# Mutating a minibinder against a deoxynucleoside kinase domain

The target is a deoxynucleoside kinase domain-containing protein from Tetrabaena socialis.

Target sequence: MPDGGDDGILQLYYKSKLEYALAFQASVIISRITQLLVLMREYPGSIIIAERSPSSGDIFARQLMTEGIMTPVQCALHNQWIRMSEEVIKTAGIIYLRVSPEKCMERIGKRGRNGESLIEASLIQDLHAFHDDYIDNMEAKGYRVLRLDGDADANSTLPINLTRVQQFISKRPSIEVAEL

Starting binder: MEHLSIAELIEEVEERQSDDGVTVYQVVERNDEDSKQAEELLRKVSKTLDKGTRVIIVDSDGEVRVYR

In silico complex, binder last:
């Protein structure tokens, strides 16, 4: 019997979201910090690019609050943990691949059909707004942000996006200079 | 990783990022389809960077990919 015979925090969350949402979010933050530190020890001089950092947890907590799974107080506590994690691991920049809600809905329609397309559209609109708000807030805090257009055909935008990301990564942040 | 106090954890991360030169970037995308597009872009970016620079990608599931 694998050690997963007892439910892990993810399985507990899916069984009882109201009871485990906050604990699950905390476990994600701790796991992500631990993973990044391990990679930093193993790969000196590296560039680490993470699709889910601790700070992007703001988006998920807001979605859970909108769904009634987390209370406003729980969301505020979770966001405090996120801000503390930002003090531990410094992010040099944020790369945002933005797809408009219109294009997202078009792509869902092309993949196939479910009987629940109206619910999915509302969720897409909410998540779109939450992502844009998160990025705007991080930029207002002084984080470097690169916005990439995900609406156009990937093949037609690839050369431009490749150059932009390469240039963005090549502009190293000066942590000491940024304070003056 | 040992059992570190918060202060010791902060000091270690600062050493890795300052002395060892480890740089961390975040990628934000909205769904799994956009994540696949971002991963393909980042894979190609890793090939255009200096060959001496190691690029490590951590995806949304926590899976690690190491590129040269």
């Amino acid at each position: 019997m694998p050690d997963g015979g007892d439910d892990g925090i993810l399985q507990l969350y899916y069984k009882s979201k109201l009871e485990y949402a906050l604990a699950f979010q905390a476990s994600v933050i701790i796991s992500r910090i631990t993973q990044l530190l391990v990679l930093m020890r193993e790969y000196p001089g590296s560039i680490i690019i993470a699709e889910r950092s601790p700070s992007s947890g703001d988006i998920f907590a807001r979605q859970l609050m909108t769904e009634g799974i987390m209370t406003p107080v729980q969301c505020a506590l979770h966001n405090q943990w996120i801000r503390m994690s930002e003090e531990v691991i410094k992010t040099a920049g944020i790369i945002y691949l933005r797809v408009s809600p219109e294009k997202c809905m078009e792509r869902i329609g092309k993949r196939g059909r479910n009987g629940e397309s109206l619910i999915e559209a509302s969720l897409i609109q909410d998540l779109h707004a939450f992502h844009d708000d998160y990025i705007d807030n991080m930029e207002a805090k002084g984080y470097r942000v690169l916005r990439l257009d995900g609406d156009a055909d990937a093949n037609s935008t690839l050369p431009i996006n490749l150059t932009r990301v390469q240039q963005f990564i090549s502009k190293r942040p000066s942590i000491e200079v940024a304070e003056l | 990783m040992e059992h570190l106090s918060i202060a010791e954890l902060i000091e270690e991360v600062e050493e890795r990022q300052s002395d060892d030169g480890v740089t961390v970037y975040q990628v934000v995308e909205r769904n799994d389809e956009d994540s696949k597009q971002a991963e393909e872009l980042l894979r190609k970016v890793s090939k255009t960077l200096d060959k001496g620079t190691r690029v490590i990608i951590v995806d949304s599931d926590g899976e690690v990919r190491v590129y040269r």

All structures and binding changes here are computed predictions, not experimental observations.

## The first helix and the paired strands

What does L9M do in the binder's first helix, where Leu9 rests against the target's Leu37 and Val88? Predicted binding is essentially unchanged, so the starting sequence remains the working design. Met9 keeps Leu37 and lets go of Val88, suggesting that the exact fit here matters little.

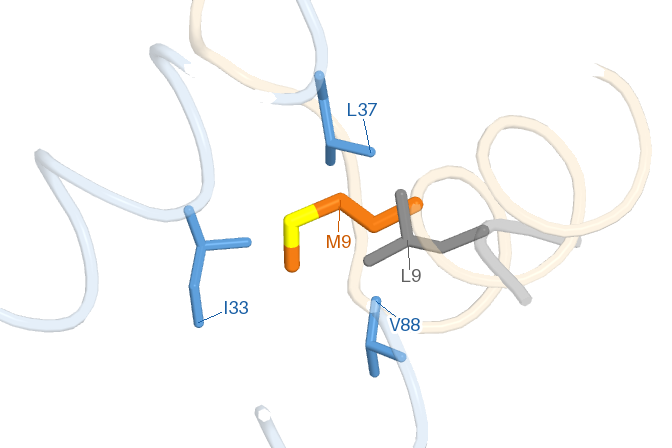
L9M near target Leu37 and Val88, with the old side chain in gray, the new one in orange and target residues in blue. Throughout, dashed lines are the polar contacts of just the one model drawn; the discussion ignores those that don't recur across predictions.

How does V58I fare in the second strand, where Val58 touches target Ala50 and makes backbone hydrogen bonds with Ile49 and Glu51? The design is predicted to bind worse. Ile58 keeps those interactions and also reaches the target's Gln35, Leu36, Leu39 and Ile48. The extra methyl group may crowd the site, though the contacts show no clear penalty.

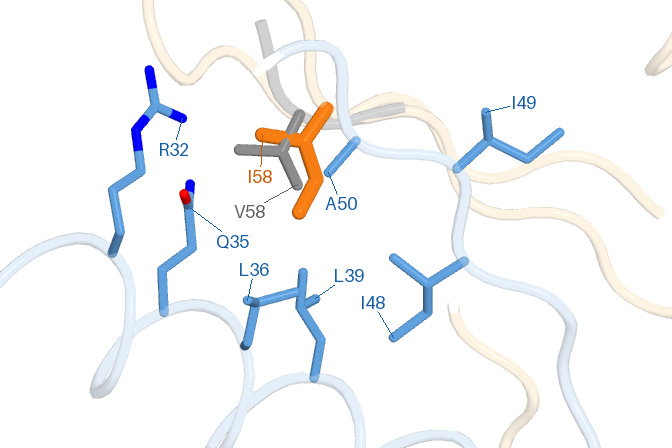
V58I among target Gln35, Leu36, Leu39, Ile48 and Ala50.

What about Q26D in the first strand? Gln26 hydrogen-bonds to target Ser53, Ser55 and Tyr134, lies against Thr91 and Ile94, and pairs its backbone with Gly93 and Ile95. Predicted binding is reduced. Asp26 retains the pairing and Ser53 but loses the other partners, probably because it is too short. Its charge may also be costly in a partly enclosed site.

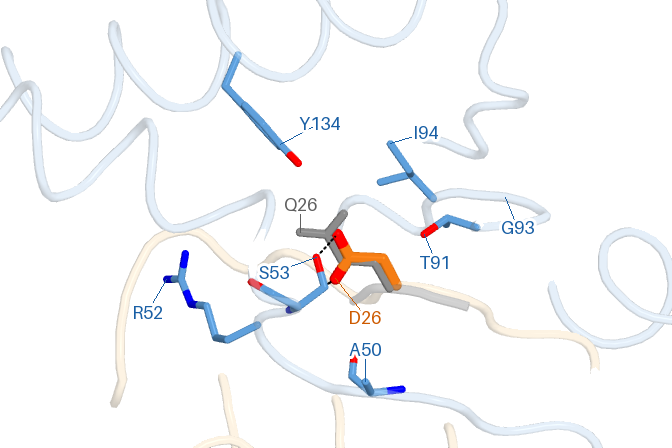
Q26D beside target Ser53, Thr91, Ile94 and Tyr134.

## The first strand and its surroundings

What happens when T23Y and T53I come together? Thr23 pairs its backbone with target Ser46 and Ile48, while Thr53 touches Ile47. This design underperforms in silico. Ile53 still meets Ile47, but the binder shifts, and Tyr23 settles where Tyr25 used to be, against the target's Ala92, Gly93, Phe168 and Ile169. The strand appears to have slid by two residues, but neither mutation can be blamed individually.

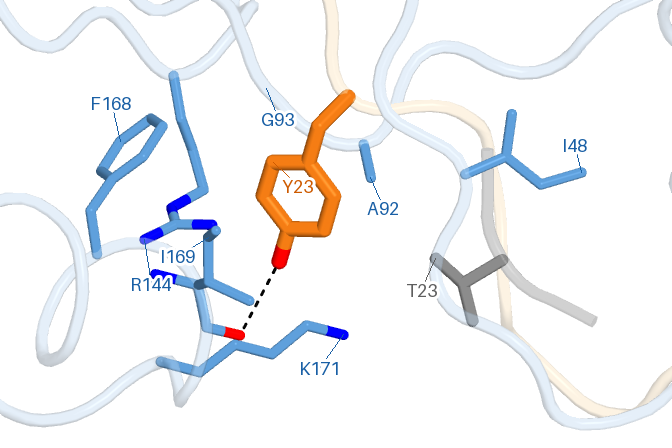
T23Y near target Ala92, Phe168 and Ile169, with the old binder laid onto the new pose.

How does the interface respond to V22K, given that Val22 nestles against target Met40, Pro44 and Ile48? The mutant is predicted to bind worse. Lys22 leaves all of them and touches Ala92 instead. A long, charged side chain is probably a poor match for that hydrophobic patch.

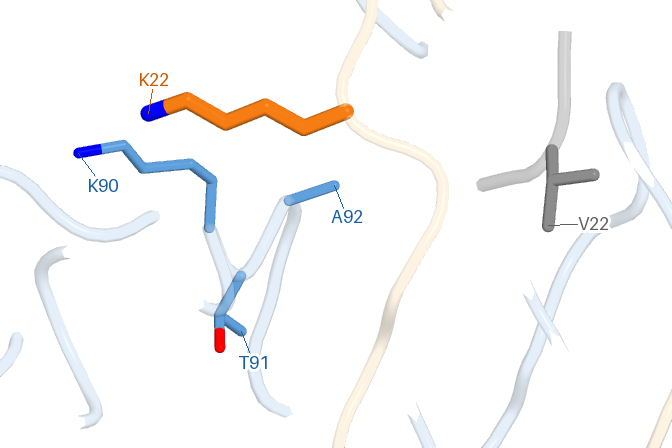
V22K beside target Lys90, Thr91 and Ala92, with the old binder laid onto the new pose.

What comes of combining L42Q and V55F? Leu42, in the second helix, leans on target Ile49, and Val55, in the second strand, only grazes Ile47 and Ile49. Predicted binding is sharply reduced, and the binder cannot be placed reliably. Adding polarity and bulk around the same hydrophobic residues could disrupt packing, but there is no dependable structure to confirm it or to separate the mutations.

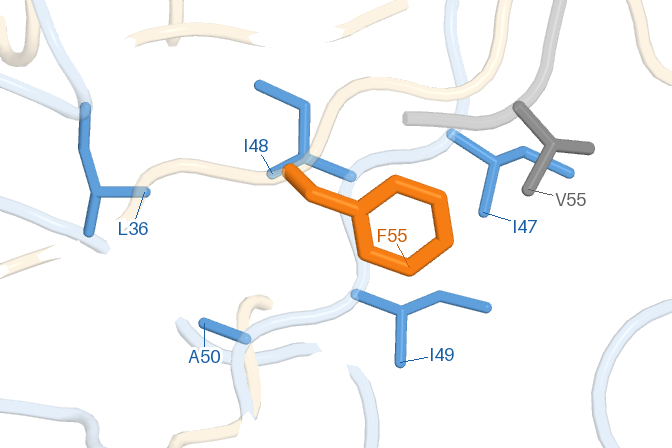
V55F near target Ile47, Ile48 and Ile49, with the variant laid onto the earlier design's pose.

Where do R16G and Y25L take the design? Arg16 lies against target Met40 and the similarly charged Arg41. Tyr25 contacts Ile47, Ala92, Gly93, Phe168 and Ile169 and hydrogen-bonds to the Ile169 backbone. The pair scores below the working design. Gly16 merely brushes target Pro44, while Leu25 loses Ile47, Phe168 and that hydrogen bond. Reduced packing at either site could be responsible, as could glycine's tendency to loosen a helix.

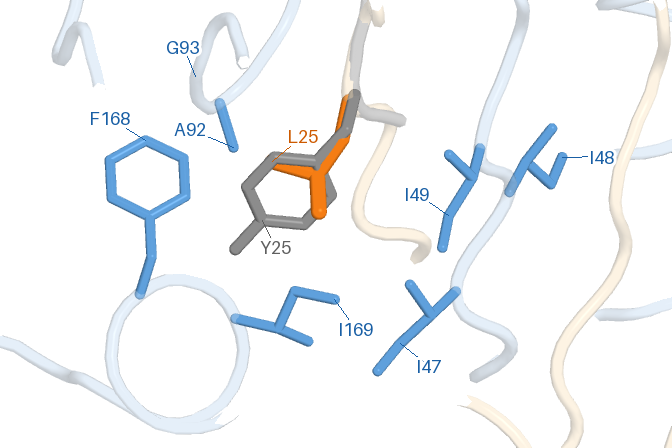
Y25L among target Ile47, Ala92, Phe168 and Ile169.

## Along the first helix and strand

What does L9K do, placing a charge where Leu9 meets target Leu37 and Val88? Predicted binding is about the same, and the mutation is not kept. Lys9 has no lasting contact with the target. Together with the methionine result, this suggests that position 9 contributes little in this pose.

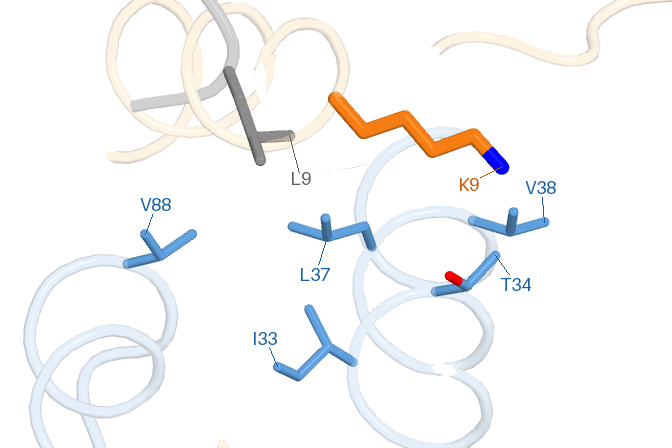
L9K near target Leu37, Val38 and Val88.

How do E2K and V28A fare together? Glu2 hardly reaches target Arg41, whereas Val28 sits against Tyr96 and Ile135 and pairs its backbone with Ile95 and Leu97. The design is predicted to bind worse. Lys2 makes no persistent contact, and Ala28 keeps only the backbone bonds. Lost hydrophobic packing is a plausible cause, although the charge reversal may contribute.

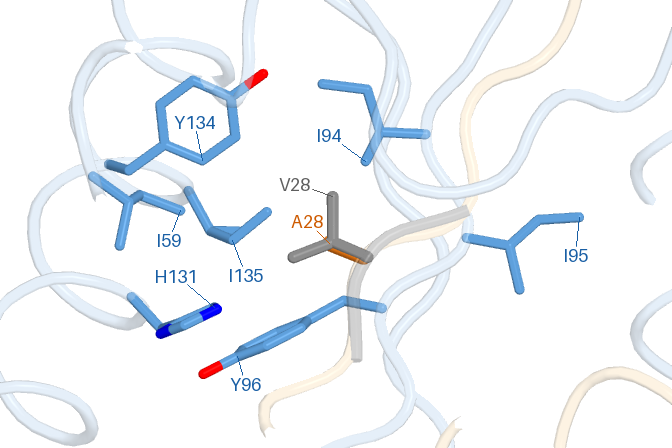
V28A beside target Ile95, Tyr96 and Ile135.

What is the effect of E12Y with Y25F? Glu12 touches target Leu37 and forms a salt bridge with Arg41, while Tyr25 lies against Phe168 and hydrogen-bonds to the Ile169 backbone. Predicted binding is reduced. Tyr12 rests on Arg41 without the salt bridge, and Phe25 preserves the ring's packing without the hydrogen bond. Either polar loss might account for the result.

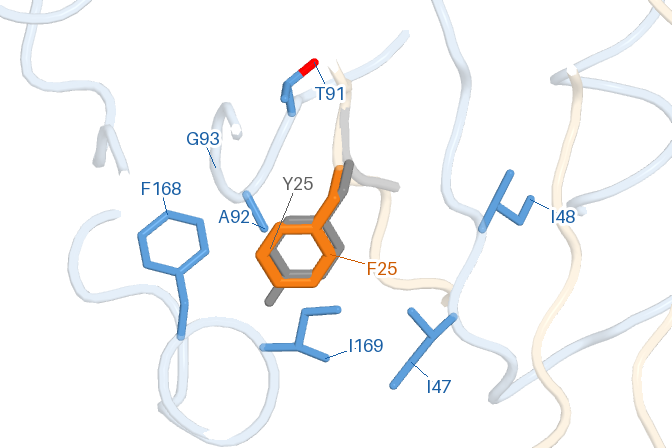
Y25F among target Ile47, Ala92, Phe168 and Ile169.

## Around target Leu97 and Arg107

What follows from S18T and D34A? Ser18, in a loop, has no regular target partner. Asp34, in the second helix, touches target Val99 and forms a salt bridge with Arg107. Predicted binding is improved, and both mutations enter the working design.

Thr18 stays clear of the target, and Ala34 only skims Leu97 and Val99. The binder's Glu33 takes over the bridge to Arg107, and its Leu41 gains target Val165. Alanine may stabilize the helix while a neighbor maintains the charge pairing, but its effect cannot be separated from that of S18T.

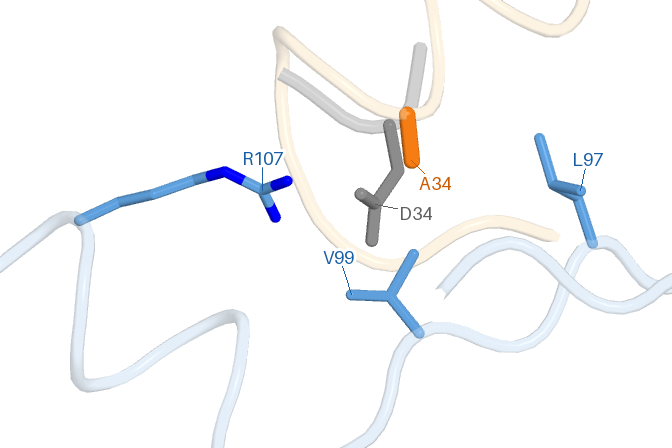
D34A near target Leu97, Val99 and Arg107.

And V27R? Val27 packs against target Ile49 and Ile95, with backbone bonds to Ala50 and Arg52. The mutant outperforms the working design in silico and replaces it. Arg27 forms a salt bridge with target Glu51, lies along Leu97 and bonds through its backbone to His131.

The pose also shifts, with the first strand sliding by two residues. Tyr25 takes Val27's former place, Thr23 takes Tyr25's, and Val22 gains backbone bonds to target Lys90 and Ala92. The predicted gain may reflect this new alignment as well as the added charge pair.

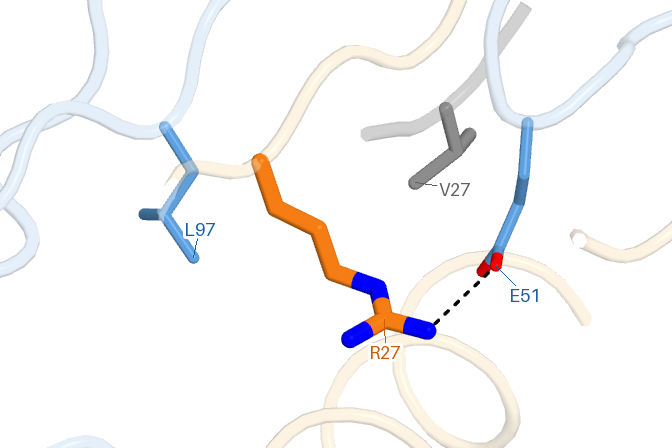
V27R beside target Glu51 and Leu97, with the old binder laid onto the new pose.

## The first strand in its shifted position

What do T23Y and E29D do in this setting? Thr23 now touches target Ile95 and pairs with Ile48 and Ala50, while Glu29 contacts Val99 and forms a salt bridge with Arg107. The design scores below the working design. Tyr23 reaches the target's Phe168 and Ile169, but the shorter Asp29 loses the bridge and only brushes Val99 and Cys104. That loss may outweigh the added packing, though both designs containing Tyr23 underperform in silico, so the tyrosine could share the blame.

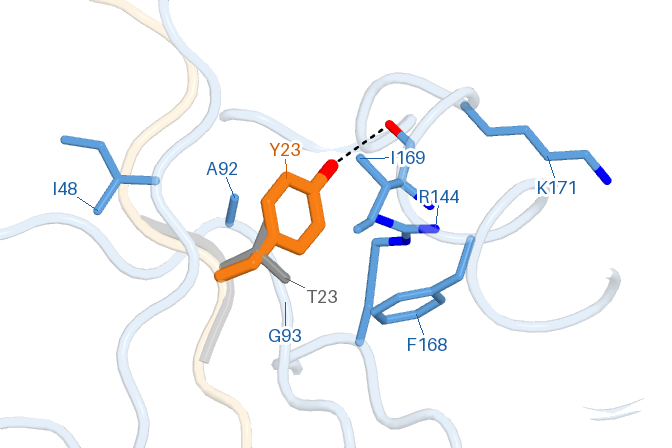
T23Y among target Ala92, Gly93, Phe168 and Ile169.

How does Q26E fare, now that Gln26 hydrogen-bonds to target Ser56 and His131 and fits against Ile59 and Tyr96? It is predicted to bind far worse, and no trustworthy bound arrangement emerges. Glutamate has glutamine's length but carries a charge and cannot normally donate a side-chain hydrogen bond. Given the aspartate result in the earlier pose, this position seems to need a neutral amide more than an acid.

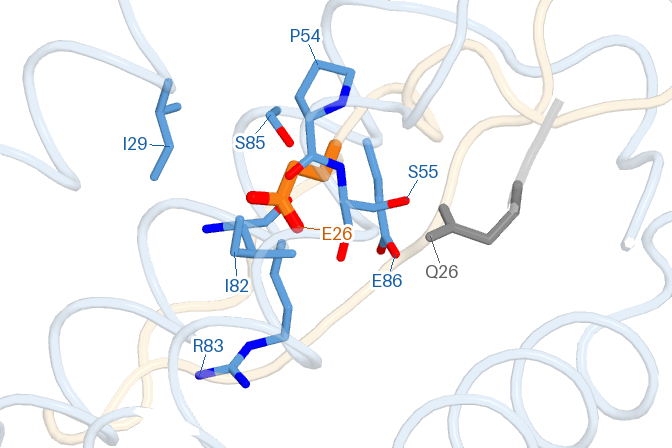
Q26E near target Pro54, Ser55 and Glu86, with the variant laid onto the earlier design's pose.

What does Y25F do alone, with Tyr25 now against target Glu51 and Ile95 and paired with Ala50 and Arg52? Predicted binding is greatly reduced. Phe25 keeps these contacts and adds Leu97, while the binder's Arg27 loses its hold on that residue. The rearrangement is small, and the contacts do not explain why removing the hydroxyl costs so much.

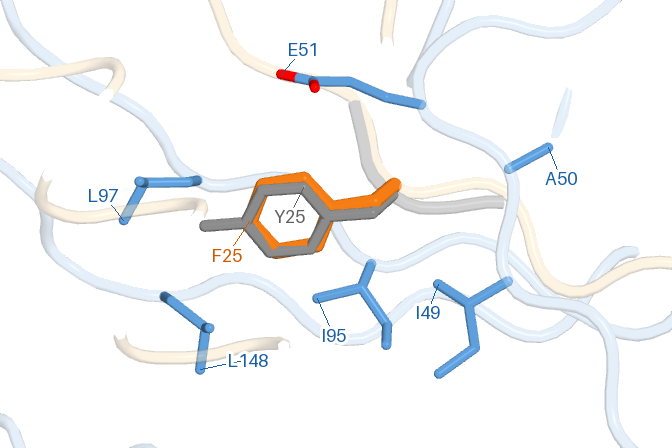
Y25F beside target Glu51, Ile95 and Leu97.

## What the target wants from a binder

The best design overall carries S18T, V27R and D34A. It is predicted to bind better than the start, with a confidently modelled interface.

Its sequence: MEHLSIAELIEEVEERQTDDGVTVYQRVERNDEASKQAEELLRKVSKTLDKGTRVIIVDSDGEVRVYR

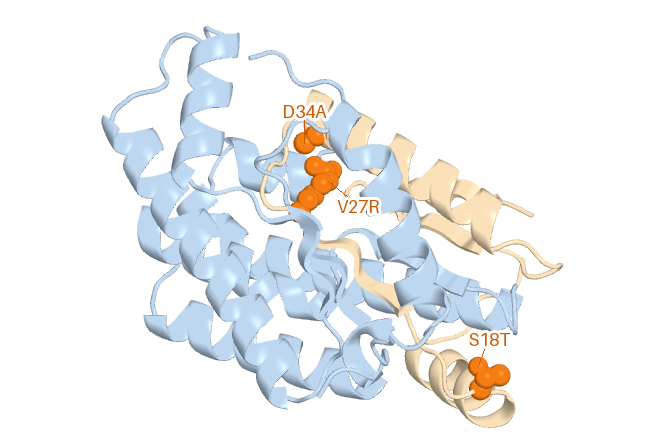
The final complex, with the target in pale blue, the binder in pale orange and side chains that differ from the start as orange spheres.

The predictions favor a binder that pairs its strands with the target's. Binder residues 22 to 26 make backbone bonds along target residues 48 to 52 and 90 to 97, while binder residues 54 to 58 pair with target Ile47, Ile49 and Glu51. Hydrophobic packing surrounds this sheet: the binder's Leu41 and Val45 meet target Leu162, Leu42 meets Ile49, and Ile56 meets Leu39 and Tyr43.

The favored binder side chains are valine at 22 and 58, tyrosine at 25, glutamine at 26 and arginine at 27, facing target Glu51. With less certainty, the predictions support Val28 against target Tyr96, and glutamates at 12 and 29 to reach target Arg41 and Arg107. Position 9 is tolerant, at least in the starting pose.

They argue against an acid at binder position 26, lysine at 22, isoleucine at 58, phenylalanine at 25 and the combination of Gln42 with Phe55. Extra contacts alone do not ensure better predicted binding, and because the first strand can slide, each side chain has to suit the place where it ends up.